Student: The target is a minor tail protein from an unclassified Caudoviricetes phage: MTITETPTYTVRAMADGMILSDLTGGDWESAKSAYAALERYYLNLPDASLATGVTLQLFTESTGYVEYEVTFA

The starting nanobody, numbered sequentially along its chain, is: QVQLQESGGGLVQPGGSLRLSCAASGSISILLDLGWYRQAPGKQRELVAAIDILGITNYADSVKGRFTISRDNAKNTVYLQMNSLKPEDTAVYYCTAGGTLSNPNYWGQGTQVTVSS

Predicted starting complex, target first:
């Protein structure tokens, strides 16, 4: 029996070893959209220093492979 | 460290409404995903509603259409508007912050909601 796997993705924001936000179970397009929205949120904070040290990742849930990543300075 | 303090619980008649509030405070200065869990006597804690920092919400099936989660980012506060309350909604309600949907990192001490004639 062949089972077709549909990959799912997580978008996760982290700082200081803590998960700030976790958007789990999305398909690729919804994950890309969430990643872009979170990236825009952190880039547009009124005080840019609030985002310092936040790492934002989009990764494939089944493998842990990180497709996109940024750490804000 | 994040401290969570719930308020707004109480006794209400079936069909009534309550609004819970939870203020987050502590040493972190950025937004976290926020949520509400509840625990009825003799039952496990269960997710009621969650709202991420983008404003996307998740609800337990048993509360969809009756409960609304919202957040005020300027006040670091999450709310749960509970309408059309039923006796089955009787529980201690806990505010949560951070972590994952199934495994929140920070928890408040809880506020009692009792729906009874």
């Amino acid at each position: 029996m062949t089972i077709t796997e549909t990959p799912t993705y997580t978008v996760r924001a982290m700082a200081d070893g803590m998960i700030l936000s976790d958007l789990t179970g999305g398909d690729w397009e919804s994950a890309k959209s969430a990643y872009a929205a979170l990236e825009r949120y952190y880039l547009n904070l009124p005080d840019a220093s609030l985002a310092t040290g936040v790492t934002l990742q989009l990764f494939t849930e089944s493998t842990g492979y990180v497709e996109y990543e940024v750490t804000f300075a | 460290q994040v401290q969570l303090q719930e308020s707004g619980g109480g006794l209400v008649q079936p069909g009534g409404s309550l609004r819970l509030s939870c203020a987050a405070s502590g040493s972190i200065s950025i937004l976290l995903d926020l949520g509400w869990y509840r625990q009825a006597p003799g039952k496990q804690r269960e997710l009621v509603a969650a709202i991420d920092i983008l404003g996307i919400t998740n609800y337990a099936d048993s509360v969809k259409g009756r409960f609304t989660i919202s957040r005020d980012n300027a006040k670091n506060t999450v709310y749960l508007q509970m309408n059309s309350l039923k006796p089955e909604d009787t529980a201690v309600y806990y505010c949560t912050a951070g972590g994952t949907l199934s495994n929140p990192n920070y928890w408040g001490q809880g506020t009692q909601v009792t729906v009874s004639s």

Where do they meet?

Tutor: Along the target's strand from M18 to L23 and a neighbouring helix bearing A34, A37, L38, Y41 and Y42, with L50 nearby. All structures and binding outcomes here are computed predictions, not measurements. Each round mutates the incumbent, the best binder so far.

Student: Suppose I say I28F/L31Q, in CDR1, would impair recognition. True?

Tutor: Not true; predicted recognition improves, and this becomes the incumbent. I28 only grazes the target's M18, whereas phenylalanine rests against A15, M18 and L20. Q31 keeps leucine's contact with target Y41. Broader hydrophobic coverage may help, but the mutations come together.

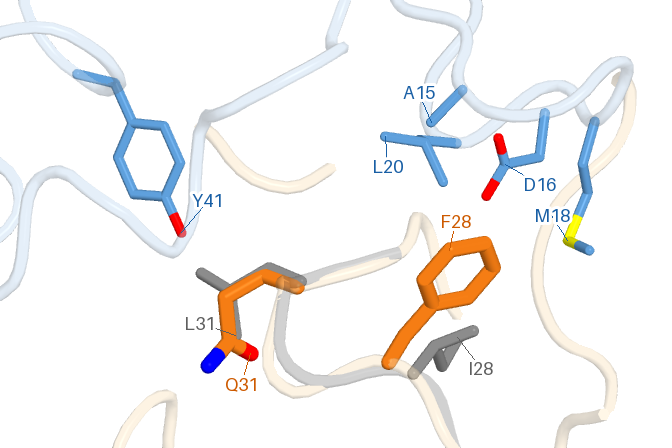
I28F/L31Q near target A15, M18, L20 and Y41, with old side chains gray, new ones orange and target residues blue. These views use one predicted model apiece and draw its polar contacts as dashes; some don't hold up in repeat predictions, and the text doesn't count them.

Student: In what direction, if any, would I53S/L54F in CDR2 move binding?

Tutor: Sharply downward, by prediction, with no reliable placement of the binder. I53 lies against the target's S21, L38, Y41 and Y42, and L54 against A37 and L38. Serine offers less nonpolar surface and phenylalanine may crowd the helix; either could be responsible.

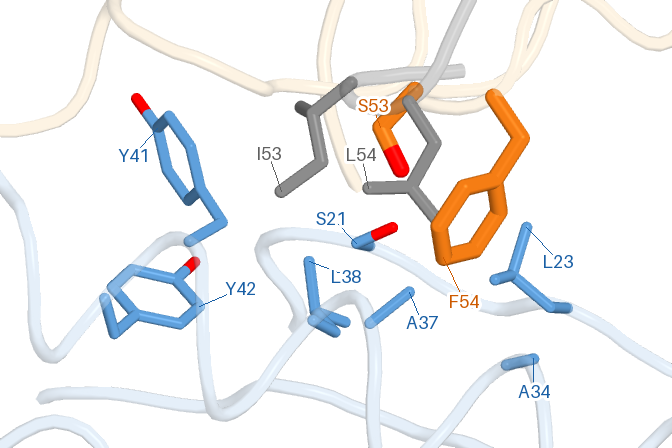
I53S/L54F beside target S21, A37, L38, Y41 and Y42.

Student: Is D52N expected to enhance or reduce affinity?

Tutor: Expected to do neither, so the incumbent stays. Both side chains lean on the target's L23, suggesting that the negative charge matters little.

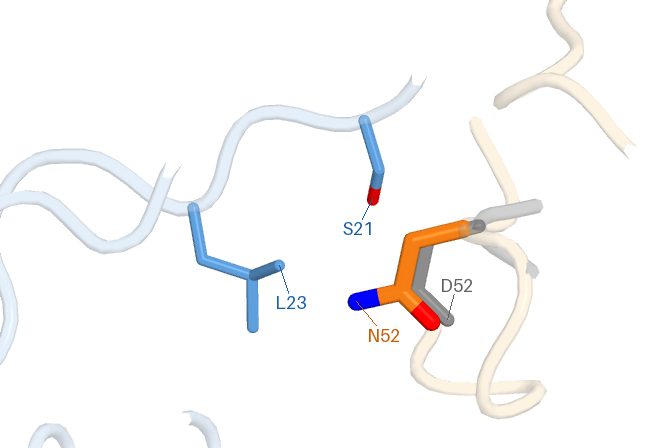
D52N beside target S21 and L23.

Student: Is I53L/G98Y worse at binding than the incumbent?

Tutor: Yes, it is predicted to be far worse, without a trustworthy pose. Leucine reshapes the side chain facing the target helix. G98, in CDR3, skims target I19 and L20, where tyrosine may not fit. The two effects cannot be separated.

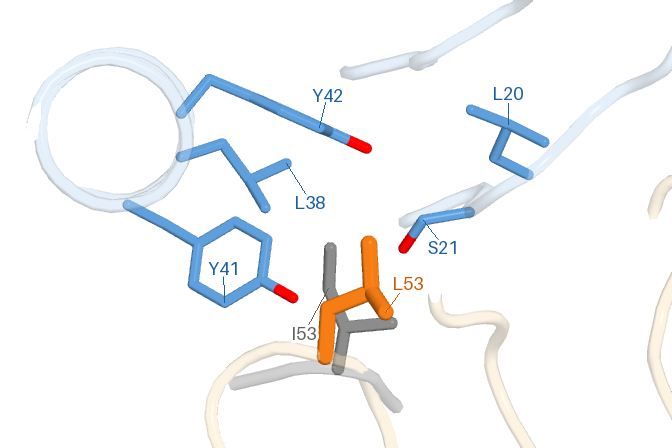
I53L beside target S21, L38, Y41 and Y42.

Student: Does Y106L leave affinity intact?

Tutor: Yes, predicted affinity is intact, though the incumbent stays. Leucine replaces tyrosine against the target's M18. Binder F28 also loses its packing on A15, M18 and L20, and the contacts do not explain why that costs nothing apparent.

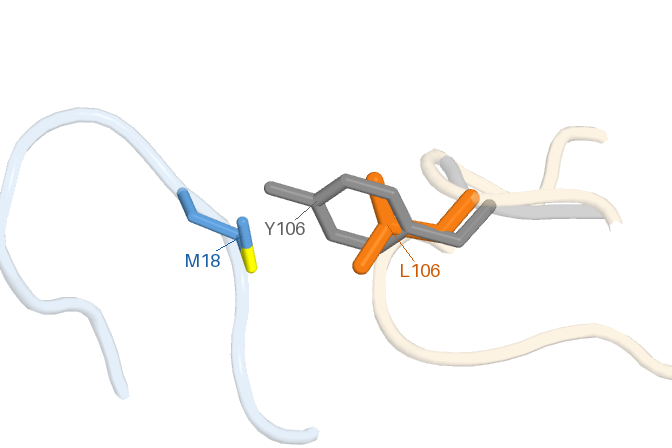
Y106L beside target M18.

Student: Would Y106V be a gain or a loss?

Tutor: Neither one, in the model, and it is not kept. The shorter valine hardly reaches target M18, so close packing here seems dispensable.

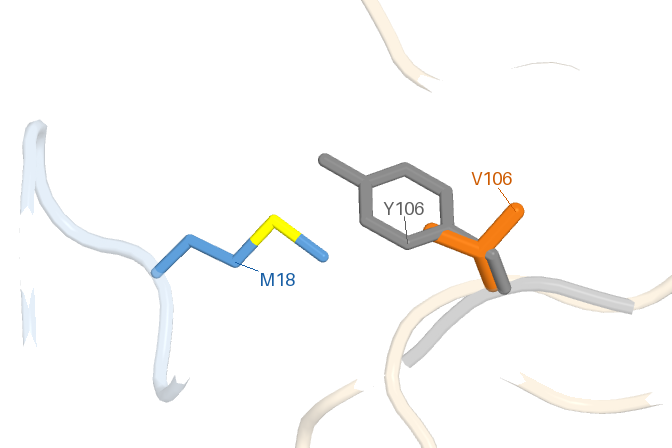
Y106V beside target M18.

Student: I30F/D52S would impair recognition. True?

Tutor: Not true; predicted recognition holds steady, as does the incumbent. I30 just brushes the target's L50, while F30 hydrogen-bonds through its backbone to Y41. Serine at 52 largely lets go of target L23, but binder I56 settles against it, perhaps compensating.

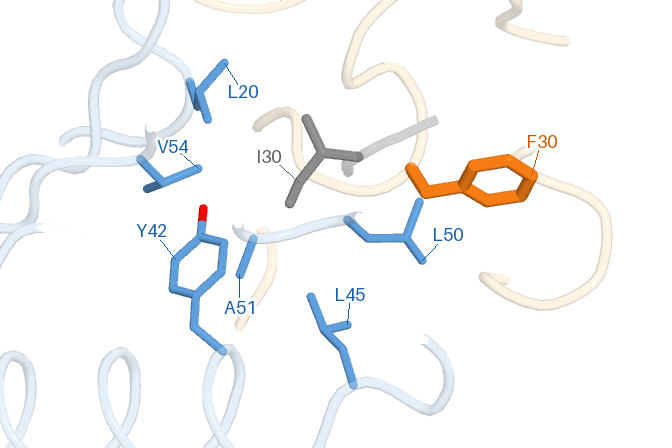
I30F near target L20, Y42, L45 and L50.

Student: Which way, if any, would D52H move binding?

Tutor: Upward, the model says, giving a new incumbent. Aspartate rests on the target's L23; histidine hydrogen-bonds to S21 and packs against L38, while binder I56 covers L23. A ring with polar nitrogens plausibly suits this spot between a hydroxyl and a leucine, offering more than asparagine or serine can.

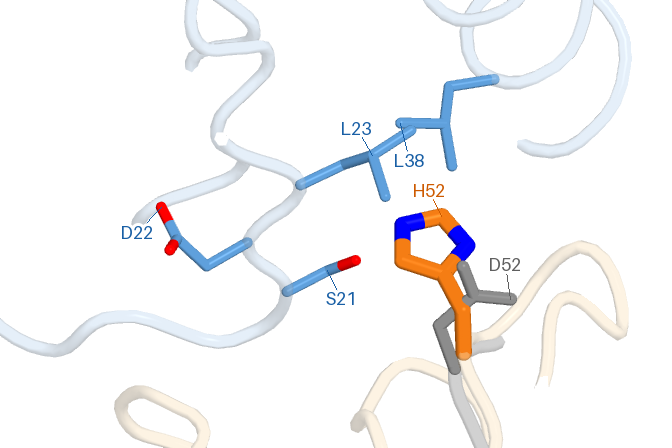
D52H among target S21, D22, L23 and L38.

Student: Should F28L/Y106D enhance or reduce affinity?

Tutor: It is expected to reduce it, and is dropped. Leucine at 28 keeps the target's L20 but loses A15, and aspartate at 106 gives up M18. Since valine is tolerated at 106, the cause may be the added charge, the smaller residue at 28, or both.

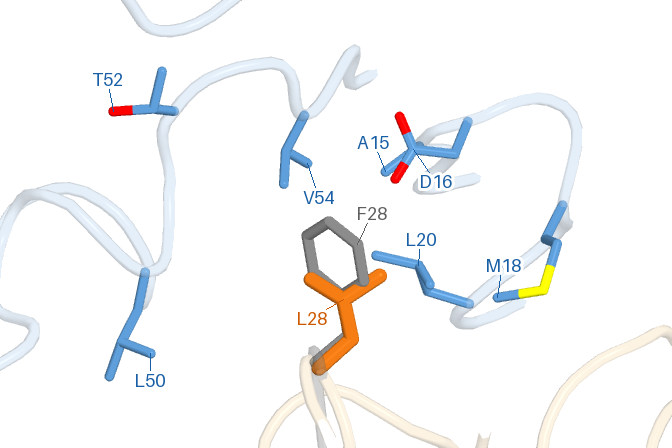
F28L near target A15, M18, L20 and V54.

Student: Does L54V/T100D bind worse than the incumbent?

Tutor: Yes, its predicted binding is worse. Valine still meets the target's A37 and L38, as leucine does. Position 100 still lies against target D22, but now brings a negative charge to it. Repulsion is a plausible cause, though the shorter valine may contribute.

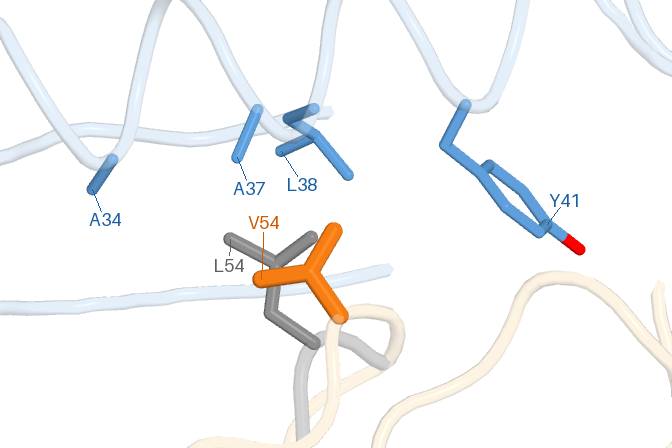
L54V beside target A34, A37, L38 and Y41.

Student: Does affinity survive L54E intact?

Tutor: No, computed affinity drops, so leucine stays. Glutamate only skims the target's A37, L38 and their neighbours, a largely nonpolar surface that probably suits a carboxylate poorly. Binder H52 also trades its S21 bond and L38 packing for a bond to the target's D22 backbone.

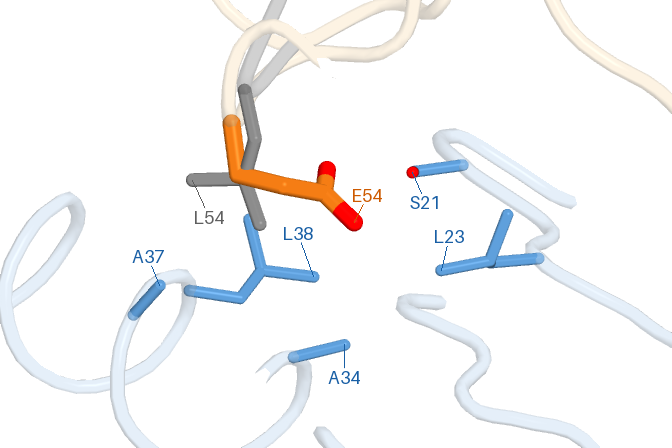
L54E near target S21, L23, A34, A37 and L38.

Student: Would G98L/G99D be a gain or a loss?

Tutor: A large predicted loss, with no dependable pose. In the incumbent, G98 lies close to the target strand and G99 forms a backbone-to-backbone hydrogen bond with I19. Side chains here may obstruct that approach.

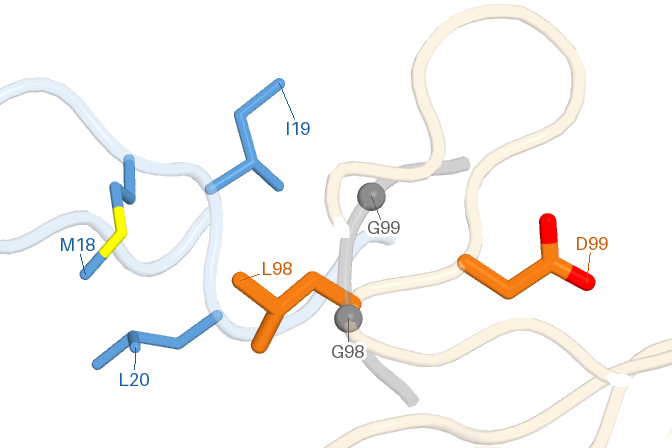
G98L/G99D beside target M18, I19 and L20.

Student: G99D/Y106W would impair recognition. True?

Tutor: True, predicted recognition suffers, and the incumbent stays. Tryptophan keeps the contact with target M18. D99 touches I19 without glycine's backbone bond and brings like charge near target D22, which binder T100 no longer contacts. I suspect the aspartate, though it is not isolated.

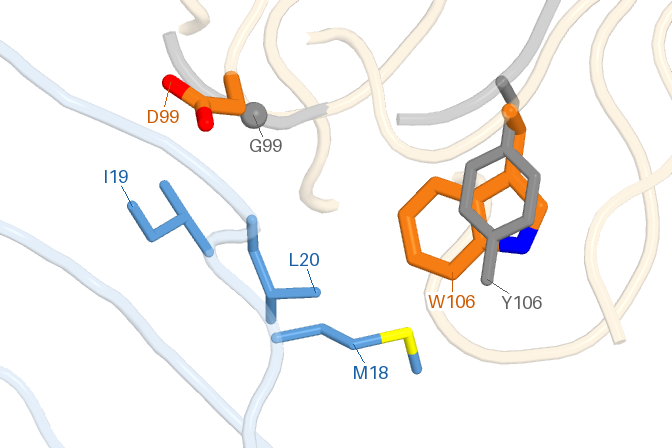
G99D/Y106W beside target M18, I19 and L20.

Student: Where, if anywhere, would D33Y move binding?

Tutor: Far downward, in the prediction. D33, in CDR1, pairs its backbone with the target's L20 and hydrogen-bonds to S21 and the D22 backbone. Tyrosine retains only packing on S21. The binder shifts, pulling F28 off target A15 and L20, and new bonds from CDR1 to target Y41 and Y42 do not compensate. The ring seems too bulky for this polar anchor.

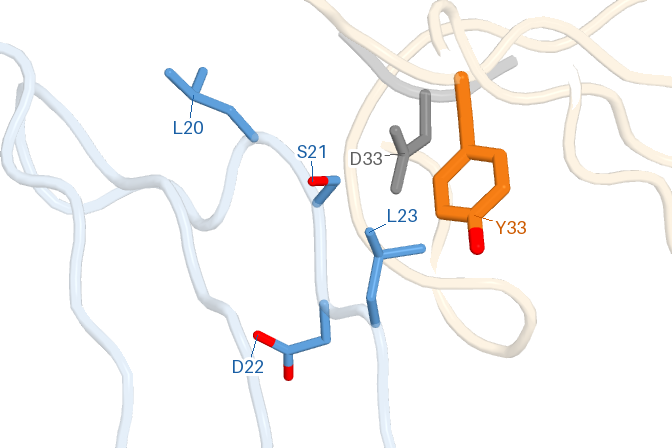
D33Y beside target L20, S21, D22 and L23.

Student: Is I53P/G99V expected to enhance or reduce affinity?

Tutor: Expected to reduce it greatly, leaving no credible pose. Proline replaces the isoleucine against target S21, L38 and Y41, and branched valine replaces the glycine bonded to I19. Other replacements of G99 also accompany losses, so proline need not be the cause.

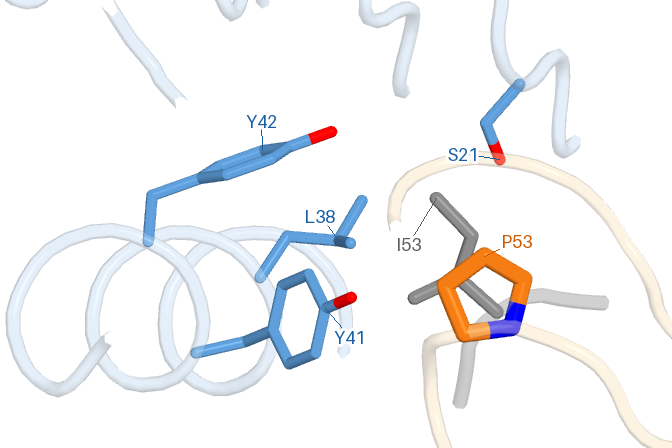
I53P beside target S21, L38, Y41 and Y42.

Student: Is Q31W/L32V a worse binder than the incumbent?

Tutor: Yes, it is modelled as worse. In the incumbent, Q31 lies on the target's Y42 and hydrogen-bonds to the L50 backbone. Tryptophan spreads over L20, Y42, L45 and L50 but lacks that bond, while V32 keeps leucine's contact with L20. The polar link may matter more than extra packing, although valine could share the blame.

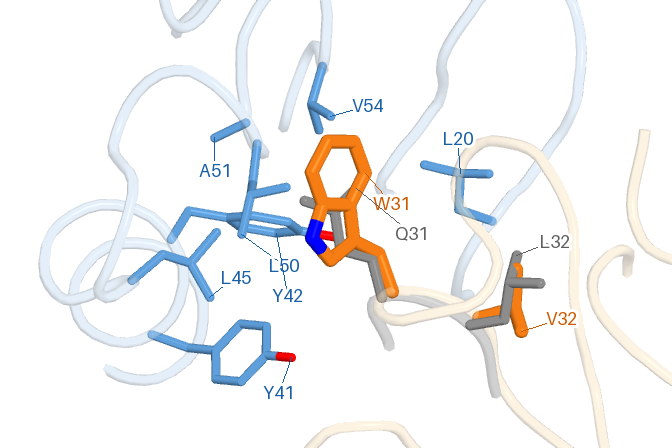
Q31W/L32V near target L20, Y42, L45 and L50.

Student: Does L32N/I53P leave affinity intact?

Tutor: Predicted affinity actually increases, making this the incumbent. N32 still rests on the target's L20, and P53 keeps S21 and Y41 but releases L38. Binder L54 now reaches Y41, and N105 hydrogen-bonds to the I19 backbone, while D33 loses its S21 bond and T100 leaves D22. Proline may hold CDR2 in a useful shape, but neither mutation earns sole credit. Its success here does point to G99V in the earlier pairing.

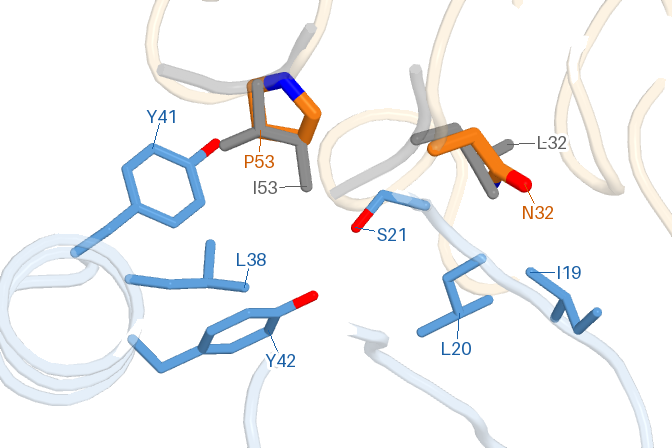
L32N/I53P near target I19, L20, S21, L38, Y41 and Y42.

Student: Which design comes out best overall?

Tutor: That one, carrying I28F/L31Q/L32N/D52H/I53P. It is predicted to bind far better than the start, with a confidently modelled interface: QVQLQESGGGLVQPGGSLRLSCAASGSFSIQNDLGWYRQAPGKQRELVAAIHPLGITNYADSVKGRFTISRDNAKNTVYLQMNSLKPEDTAVYYCTAGGTLSNPNYWGQGTQVTVSS

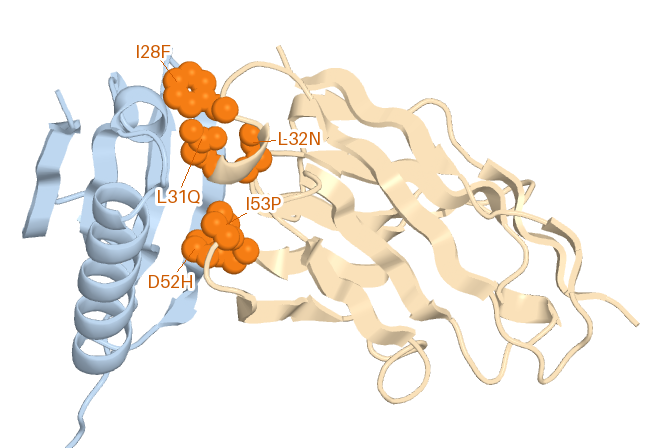
The final complex, with the target pale blue, the binder pale orange and side chains that differ from the start as orange spheres.

Student: So what does this target want from a binder?

Tutor: The predictions favor backbone pairing with its exposed strand: binder D33 with L20, and G99 with I19, joined by N105. They favor aspartate at 33 and glycines at 98 and 99, although those glycines are only ever replaced alongside other mutations.

Against the target helix, they favor histidine at 52, bridging S21 and L38, a compact nonpolar residue at 53, best as proline together with N32, and leucine at 54 over A37, L38 and Y41. In CDR1, the preferred pair is phenylalanine at 28, covering the hydrophobic patch around L20, and glutamine at 31, bonding to the L50 backbone. Position 106 accepts smaller nonpolar residues.

They disfavor bulk at 33, 98 or 99, a carboxylate at 54, and probably negative charge at 99 or 100, near the target's D22.